Student: How does a binder hold a surface where leucine, isoleucine and phenylalanine sit among lysines, arginines and acids? It has to cover the oily side chains without stranding a charge or pairing it with its like. The target is a DNA-binding transcriptional regulator from Alkaliphilus, an XRE-family helix-turn-helix (HTH) domain, and the binder is a nanobody.
Target sequence: MNFSARLKILRERKGLRQEDLALILNISRQAISNYEQGTRFPKDENLLITIADFFEVSTDYLLGRDYFPTELKKLVKDNDVTYEARKKSLIKQLTNRAEKLPEELIQRLISLLEALPSD
Starting nanobody: QVQLQESGGGLVQAGGSLRLSCAASGHTFGLNNMGWFRQAPGKEREFVGAINLKDGRTSYADSVKDRFTISRDNAKNTVYLEMNNLKPEDTAVYYCAAWRGYSSGSNPSERRNYWGQGTQVTVSS

The predicted pose of the binder on its target:
Amino acid sequence: MNFSARLKILRERKGLRQEDLALILNISRQAISNYEQGTRFPKDENLLITIADFFEVSTDYLLGRDYFPTELKKLVKDNDVTYEARKKSLIKQLTNRAEKLPEELIQRLISLLEALPSD
Amino acid sequence: QVQLQESGGGLVQAGGSLRLSCAASGHTFGLNNMGWFRQAPGKEREFVGAINLKDGRTSYADSVKDRFTISRDNAKNTVYLEMNNLKPEDTAVYYCAAWRGYSSGSNPSERRNYWGQGTQVTVSS
């Protein structure tokens, strides 16, 4: 997952529209739109850092680098970054297994999920 | 540094109203925006609304638009969240937040985000 996709996911998880994030970051809404479309990248390191700081993520995570040194991986504790990474991995595993299922069973699973509480 | 202190949380019946306050102190020069996020148990912290400290523009999450109002006291470093027609789904810890926003000349090590400790709002049915 690249920067554009991660930015959009982070923004939507916080319940922010593009104009809300633009207000908070002190940049234009068009800049947010361009970043999420992949037509532009943040123009300097301070803008990238400002985005990362607001979402409380590392710049490596924001840039789509999931690499951690082995020593750091051993020290990772339960936190917002760790939780999101684990959830993403589980969703990917679910998707991979679902691709092997007949279409009818996939539709049944979707219907079950729609019946669950959203909160 | 900047310190944020929320107040005004509590228990209220559905349909009721509350007013939260957030006082900012310390090195508040350069803050661009203040606002509110909330976090219900087991959920991520989500945006409620924000106000631009220079021109007073406000923005709100769709779920609270027309029910919540953010205002500020120009003579104080204080912002308010007026919450009307409260619903059980508004139950959360409400966090005040403040941001310096993007500046091309800022020191990369300078803190840009500040958060309060939160105040509980509980809406009973």
């Amino acid at each position: 997952m690249n920067f554009s996709a991660r930015l959009k996911i982070l923004r939507e998880r916080k319940g922010l529209r593009q104009e809300d994030l633009a207000l908070i970051l002190n940049i234009s809404r068009q800049a947010i739109s361009n970043y999420e479309q992949g037509t532009r990248f943040p123009k300097d390191e301070n803008l990238l850092i400002t985005i990362a700081d607001f979402f409380e993520v590392s710049t490596d995570y924001l840039l789509g680098r999931d690499y951690f040194p082995t020593e750091l991986k051993k020290l990772v504790k339960d936190n917002d970054v760790t939780y999101e990474a684990r959830k993403k991995s589980l969703i990917k595993q679910l998707t991979n297994r679902a691709e092997k299922l007949p279409e009818e069973l996939i539709q049944r699973l979707i219907s079950l999920l729609e019946a669950l509480p959203s909160d | 540094q900047v310190q944020l202190q929320e107040s005004g949380g509590g228990l209220v019946q559905a349909g009721g109203s509350l007013r939260l306050s957030c006082a900012a102190s310390g090195h508040t020069f350069g803050l661009n925006n203040m606002g509110w996020f909330r976090q219900a148990p087991g959920k991520e912290r989500e945006f409620v609304g924000a106000i631009n400290l220079k021109d007073g523009r406000t923005s709100y999450a769709d779920s609270v638009k027309d029910r919540f109002t953010i205002s500020r006291d120009n003579a104080k470093n204080t912002v308010y969240l007026e919450m009307n027609n409260l619903k059980p789904e508004d139950t959360a810890v409400y966090y005040c937040a403040a941001w310096r926003g993007y500046s091309s000349g800022s020191n990369p090590s300078e803190r840009r985000n500040y958060w309060g400790q939160g105040t509980q709002v509980t809406v009973s049915s």

Tutor: Structures and outcomes here are computed, not measured: what each mutation does is inferred from how a structure prediction model rates the interface. Numbering runs sequentially along each chain. In the starting model, the binder's W99 packs on the target's I24 and F54, its Y102 reaches L25, D44 and N46, and its R112 forms a salt bridge with the target's D53. This design is the first reference.

Student: The first candidate changes two CDR3 residues, Y102H and N113D. What happens?

Tutor: With Y102H and N113D together, the nanobody is expected to be a weaker binder, so the reference stands. H102 keeps most of the tyrosine's contacts, including the hydrogen bond to the target's D44. At 113, the asparagine's hydrogen bond to the backbone of D53 disappears, and D113 holds no steady contact. A likely reason is that the new acid sits poorly near the acidic D53, but the pair doesn't show which mutation costs more.

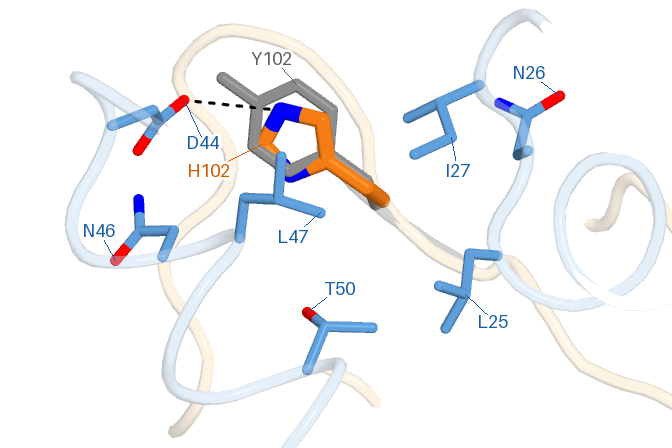
Close-up of Y102H, with the old side chain in gray, the new one in orange and target residues including L25, D44 and N46 in blue. These views use one predicted model apiece and draw its polar contacts as dashes; the text follows the consensus of the predictions, so the two can differ.

Student: Next come N33A in CDR1 and R112K in CDR3, on the same reference.

Tutor: N33A plus R112K is expected to be a stronger binder, and both carry forward into a new reference. N33 had a hydrogen bond to the backbone of the target's L23; A33 packs on I24 instead, and the binder's N52 now bonds to that L23 backbone. K112 gives up R112's contacts with N46 and I49 but keeps the salt bridge to D53. Lysine is still positive, which plausibly explains why that swap is tolerated. How the gain divides between the two is unknown.

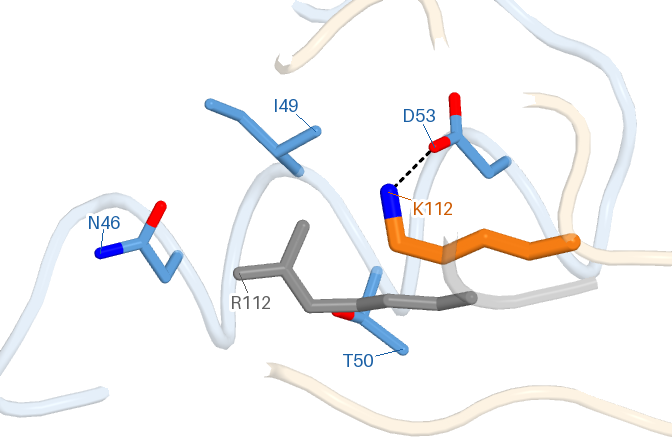
Close-up of R112K, with the target's N46, I49, T50 and D53.

Student: On that new reference, what do N32I in CDR1 and R111G in CDR3 do?

Tutor: N32I with R111G is predicted to bind about as well as the reference, which therefore stays. N32 packs on the target's N26, while I32 packs on L25, so one modest contact replaces another. Neither R111 nor G111 has a steady contact with the target.

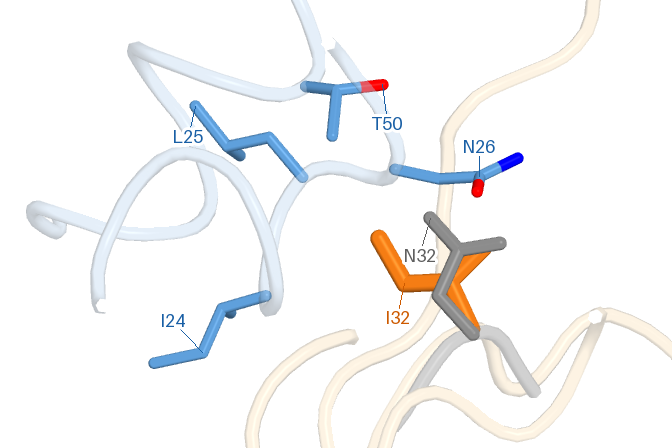
Close-up of N32I, with the target's I24, L25, N26 and T50.

Student: And T58S in CDR2 with Y102F in CDR3?

Tutor: T58S and Y102F leave predicted binding about the same, and neither is kept. At 58, both side chains only graze the target's L23. At 102, tyrosine packs on N46 in this reference, and phenylalanine does too. The aromatic ring probably does most of the work in this pose, with the hydroxyl adding little.

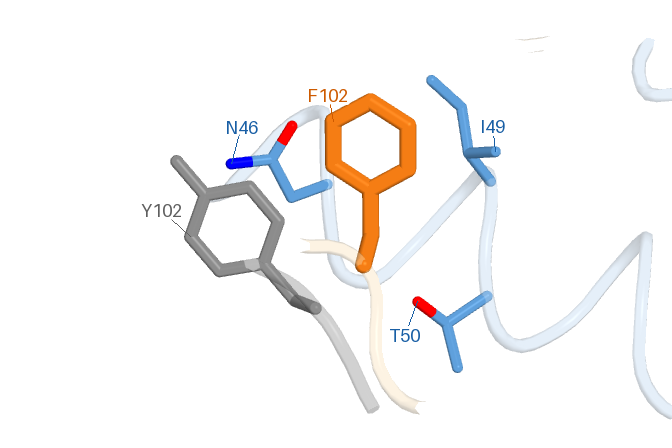
Close-up of Y102F, with the target's N46, I49 and T50.

Student: What about K54Y in CDR2 together with N113D?

Tutor: K54Y with N113D is expected to be a much weaker binder, so the reference is unchanged. Y54 still packs on the target's N26, as K54 did. N113, though, had hydrogen bonds to the backbone of D53 and F54, and D113 loses them and lies near E56. Two negative charges close together should repel, which makes N113D the likelier problem, though it isn't tested alone.

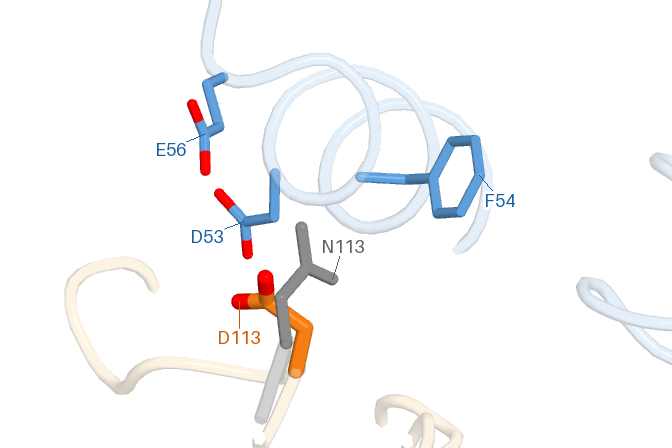
Close-up of N113D, with the target's D53, F54 and E56.

Student: Then A33Q in CDR1 and T58I in CDR2?

Tutor: A33Q plus T58I is also predicted to be far weaker, and the reference holds. A33 packs on the target's I24, and T58 lies at the edge of L23. With both changed, the model no longer places the binder reliably, so there are no new contacts to read. Both replacements are bulkier, and crowding is a reasonable guess.

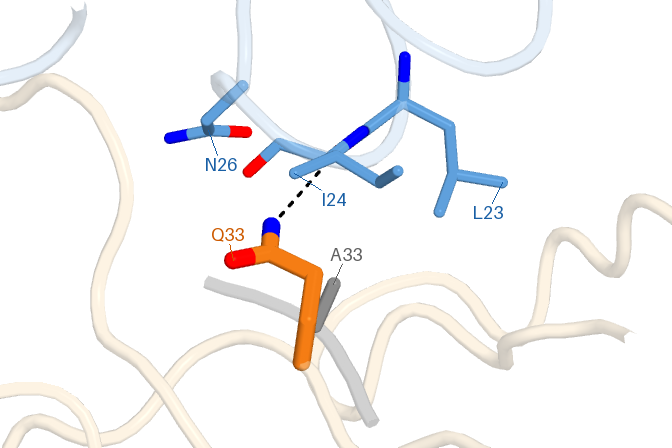
Close-up of A33Q, with the target's L23, I24 and N26.

Student: Does A50W in CDR2 work alongside Y102S in CDR3?

Tutor: A50W and Y102S together are expected to give a much weaker binder, and the reference stays. A50 is small and just reaches the target's L23 and I24; Y102 packs on N46. The pair puts a large ring where there was a methyl group and removes a ring elsewhere. Either could hurt, and with no dependable pose the contacts can't say which.

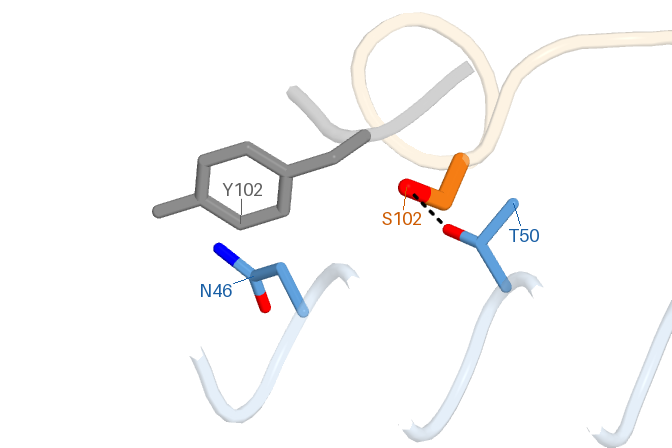
Close-up of Y102S, with the target's N46 and T50.

Student: Now two CDR3 mutations, W99F and N113E.

Tutor: W99F with N113E is predicted to bind far more weakly, so neither is adopted. F99 still packs on the target's I24 and F54, just as W99 does. E113 loses the bonds to the backbone of D53 and F54 and comes close to E56. Charge repulsion again looks the likelier cause, but a cost from the smaller ring can't be excluded.

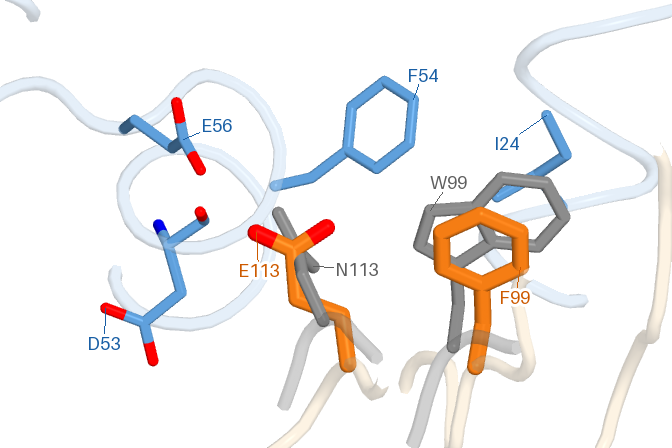
Close-up of W99F and N113E, with the target's I24, D53, F54 and E56.

Student: How does T58N in CDR2 do with N113D?

Tutor: T58N and N113D make a candidate that is expected to be a much weaker binder; the reference remains. N58 touches the target's L23 as lightly as T58 did. D113 once more trades its backbone hydrogen bonds for a place near E56, and the binder's D62 also loses a salt bridge with the target's R17. The misplaced acid at 113 is the simplest explanation, though not an isolated one.

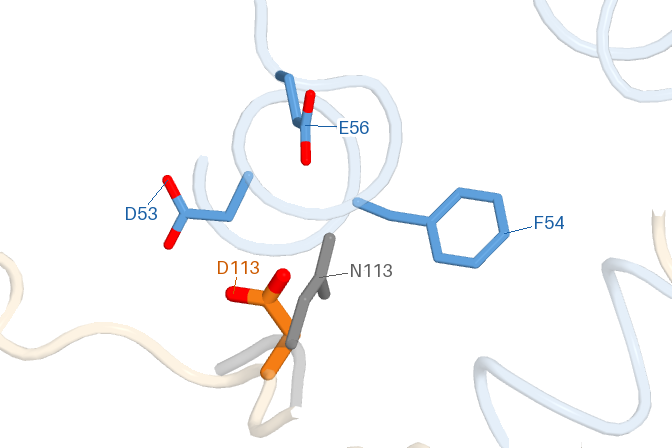
Close-up of N113D, with the target's D53, F54 and E56.

Student: R57Y in CDR2 and G101A in CDR3?

Tutor: For R57Y with G101A, binding is predicted to be much weaker, and the reference is kept. R57 packs on the target's L23, while G101 lies at the fringe of T50. The changed binder has no trustworthy pose, so the contacts don't explain the drop.

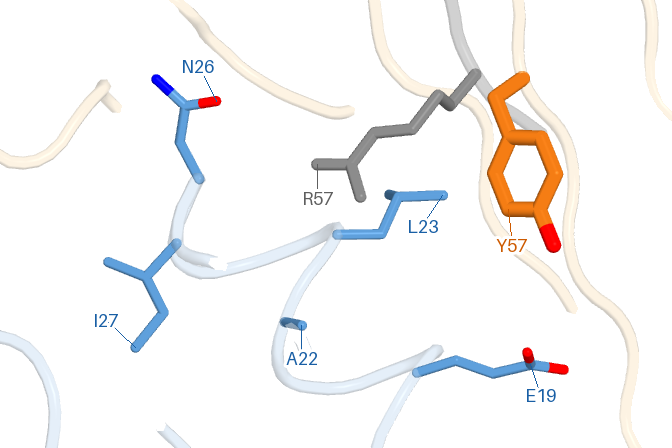
Close-up of R57Y, with the target's E19, A22, L23, N26 and I27.

Student: What if R57 becomes leucine instead, as R57L, with N32D in CDR1?

Tutor: N32D plus R57L is likewise expected to be a much weaker binder, and it is set aside. The reference has N32 against the target's N26 and R57 against L23. Leucine is oily enough to suit L23 in principle, yet the pair leaves no reliable pose. The cause stays open, since N32D also adds a negative charge.

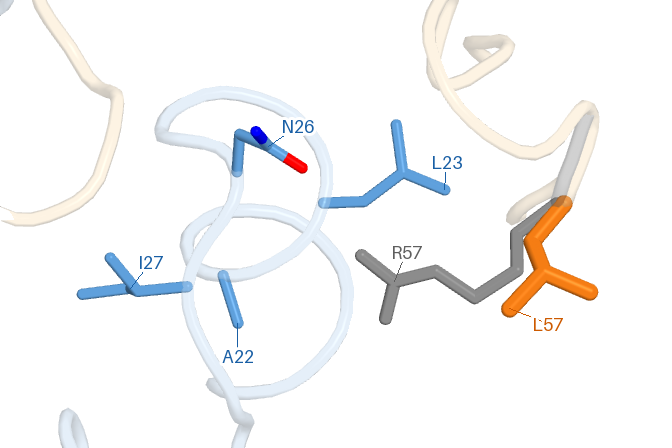
Close-up of R57L, laid onto the earlier design's pose, with the target's A22, L23, N26 and I27.

Student: Next, N52L in CDR2 and Y102W in CDR3.

Tutor: N52L and Y102W together are predicted to weaken binding greatly, so the reference stands. N52 makes hydrogen bonds to the target's N26 and to the backbone of L23, and leucine's side chain can make neither. That loss is a plausible cause. Y102W keeps an aromatic group but a larger one, and its own effect is hidden by the pairing.

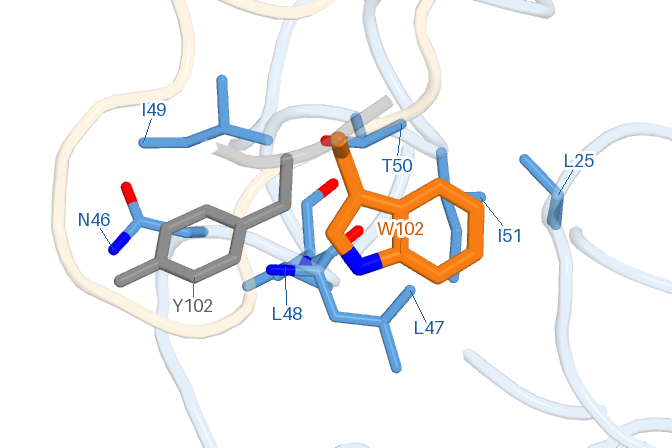
Close-up of Y102W, laid onto the earlier design's pose, with the target's L25, N46, I49 and T50 among the residues drawn.

Student: Y102E with N113Q, both in CDR3?

Tutor: Y102E with N113Q is expected to be a far weaker binder, and the reference doesn't move. Q113 keeps a hydrogen bond to the backbone of D53 and still packs on F54. E102, in contrast, loses the packing on N46 and sits near the target's D44, acid beside acid. That points to Y102E, without clearing N113Q.

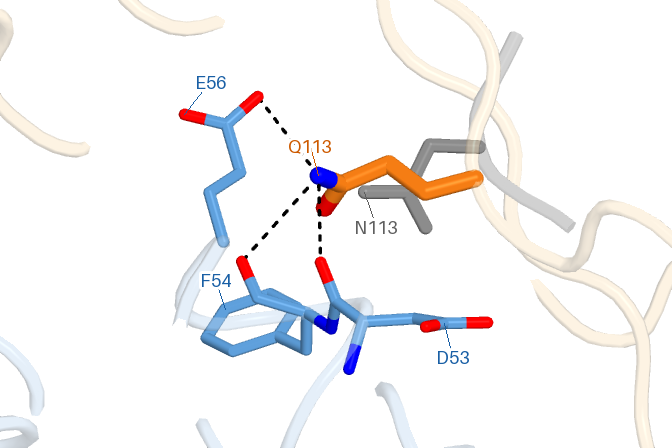
Close-up of N113Q, with the target's D53, F54 and E56.

Student: And A33M in CDR1 with Y102T in CDR3?

Tutor: A33M and Y102T give a candidate predicted to bind much more weakly, so A33 and Y102 stay. A33 packs on the target's I24, and Y102 on N46. Threonine has no ring to cover N46, and methionine is much bulkier than alanine. Either change may matter, but the pose is too uncertain to choose.

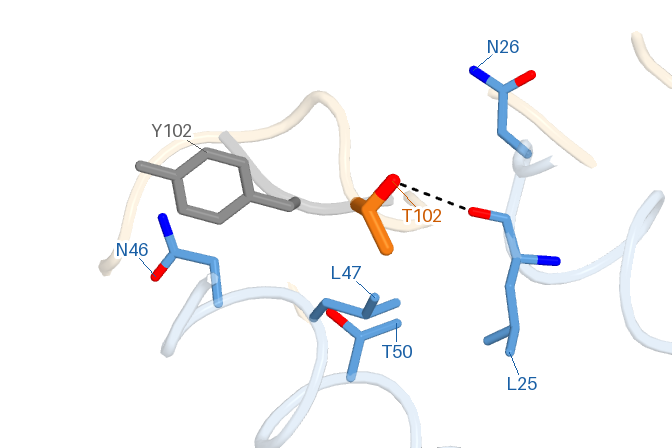
Close-up of Y102T, with the target's L25, N26, N46, L47 and T50.

Student: N32I returns, this time with W99M in CDR3.

Tutor: N32I with W99M is expected to be a much weaker binder, and the reference is retained. N32I made little difference beside R111G, so suspicion falls on W99M. Methionine is oily but lacks the broad ring that W99 lays on the target's I24 and F54. That is an inference, as no reliable pose supports it.

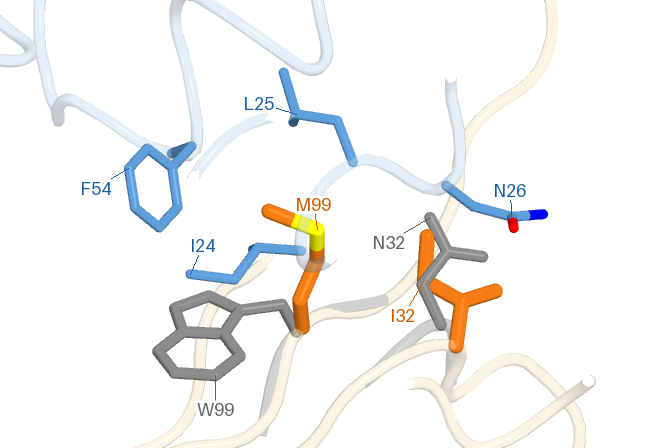
Close-up of N32I and W99M, laid onto the earlier design's pose, with the target's I24, L25, N26 and F54.

Student: What do S103T and N113S, both in CDR3, do?

Tutor: S103T plus N113S is expected to be a stronger binder, and both mutations enter the reference. T103 just reaches the target's N46, where S103 had no steady contact. S113 drops the backbone hydrogen bonds but packs on D53; it is small and neutral, so it brings no charge near the acids. Elsewhere, N32 gains a hydrogen bond to the backbone of L23, and F37 packs on K14 and F54. The pair's separate shares are unknown.

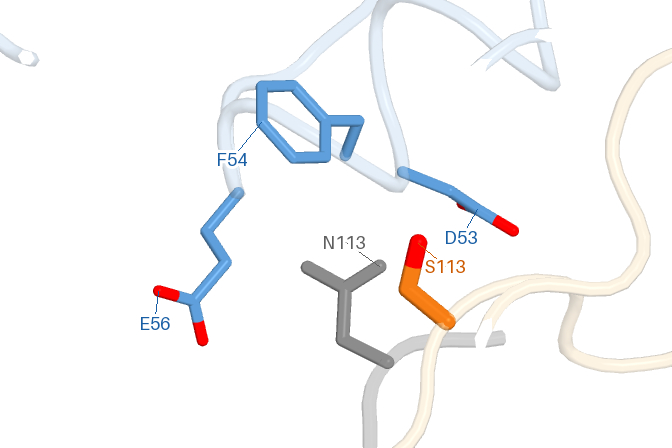
Close-up of N113S, with the target's D53, F54 and E56.

Student: Which design stands as the overall best?

Tutor: It is this last one, carrying N33A, R112K, S103T and N113S. It is expected to be a much stronger binder than the starting nanobody.
Best design: QVQLQESGGGLVQAGGSLRLSCAASGHTFGLNAMGWFRQAPGKEREFVGAINLKDGRTSYADSVKDRFTISRDNAKNTVYLEMNNLKPEDTAVYYCAAWRGYTSGSNPSERKSYWGQGTQVTVSS

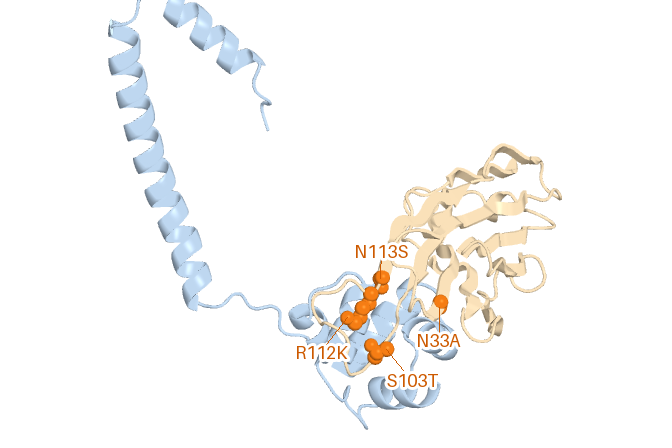
The whole final complex, target in pale blue and binder in pale orange, with the side chains that differ from the start as orange spheres.

Student: So what does this target want from a binder?

Tutor: The predictions favor a broad aromatic at 99, over the target's I24 and F54. Phenylalanine keeps those contacts, but W99F and W99M were tried only in failing pairs.

They also favor an aromatic at 102. Phenylalanine matched tyrosine when the residue touched only N46; in the final model Y102 also hydrogen-bonds to D44, so the hydroxyl may matter more there. Histidine, serine, threonine, glutamate and tryptophan all came in weaker pairs.

Near D53 and E56, position 113 looks best small and neutral. Every pair that put an acid there was predicted to be weaker. At 112, a positive side chain suits the neighborhood of D53, though the final model shows K112 packing only on T50.

Around L23, I24 and N26, a small residue at 33 and a polar one at 52 look safest, while 32 seems more forgiving. Keeping A50 and R57 is the cautious choice, since their replacements were never tested alone.

Above all, avoid adding negative charge beside the target's acids, and be wary of bulk where the binder is small.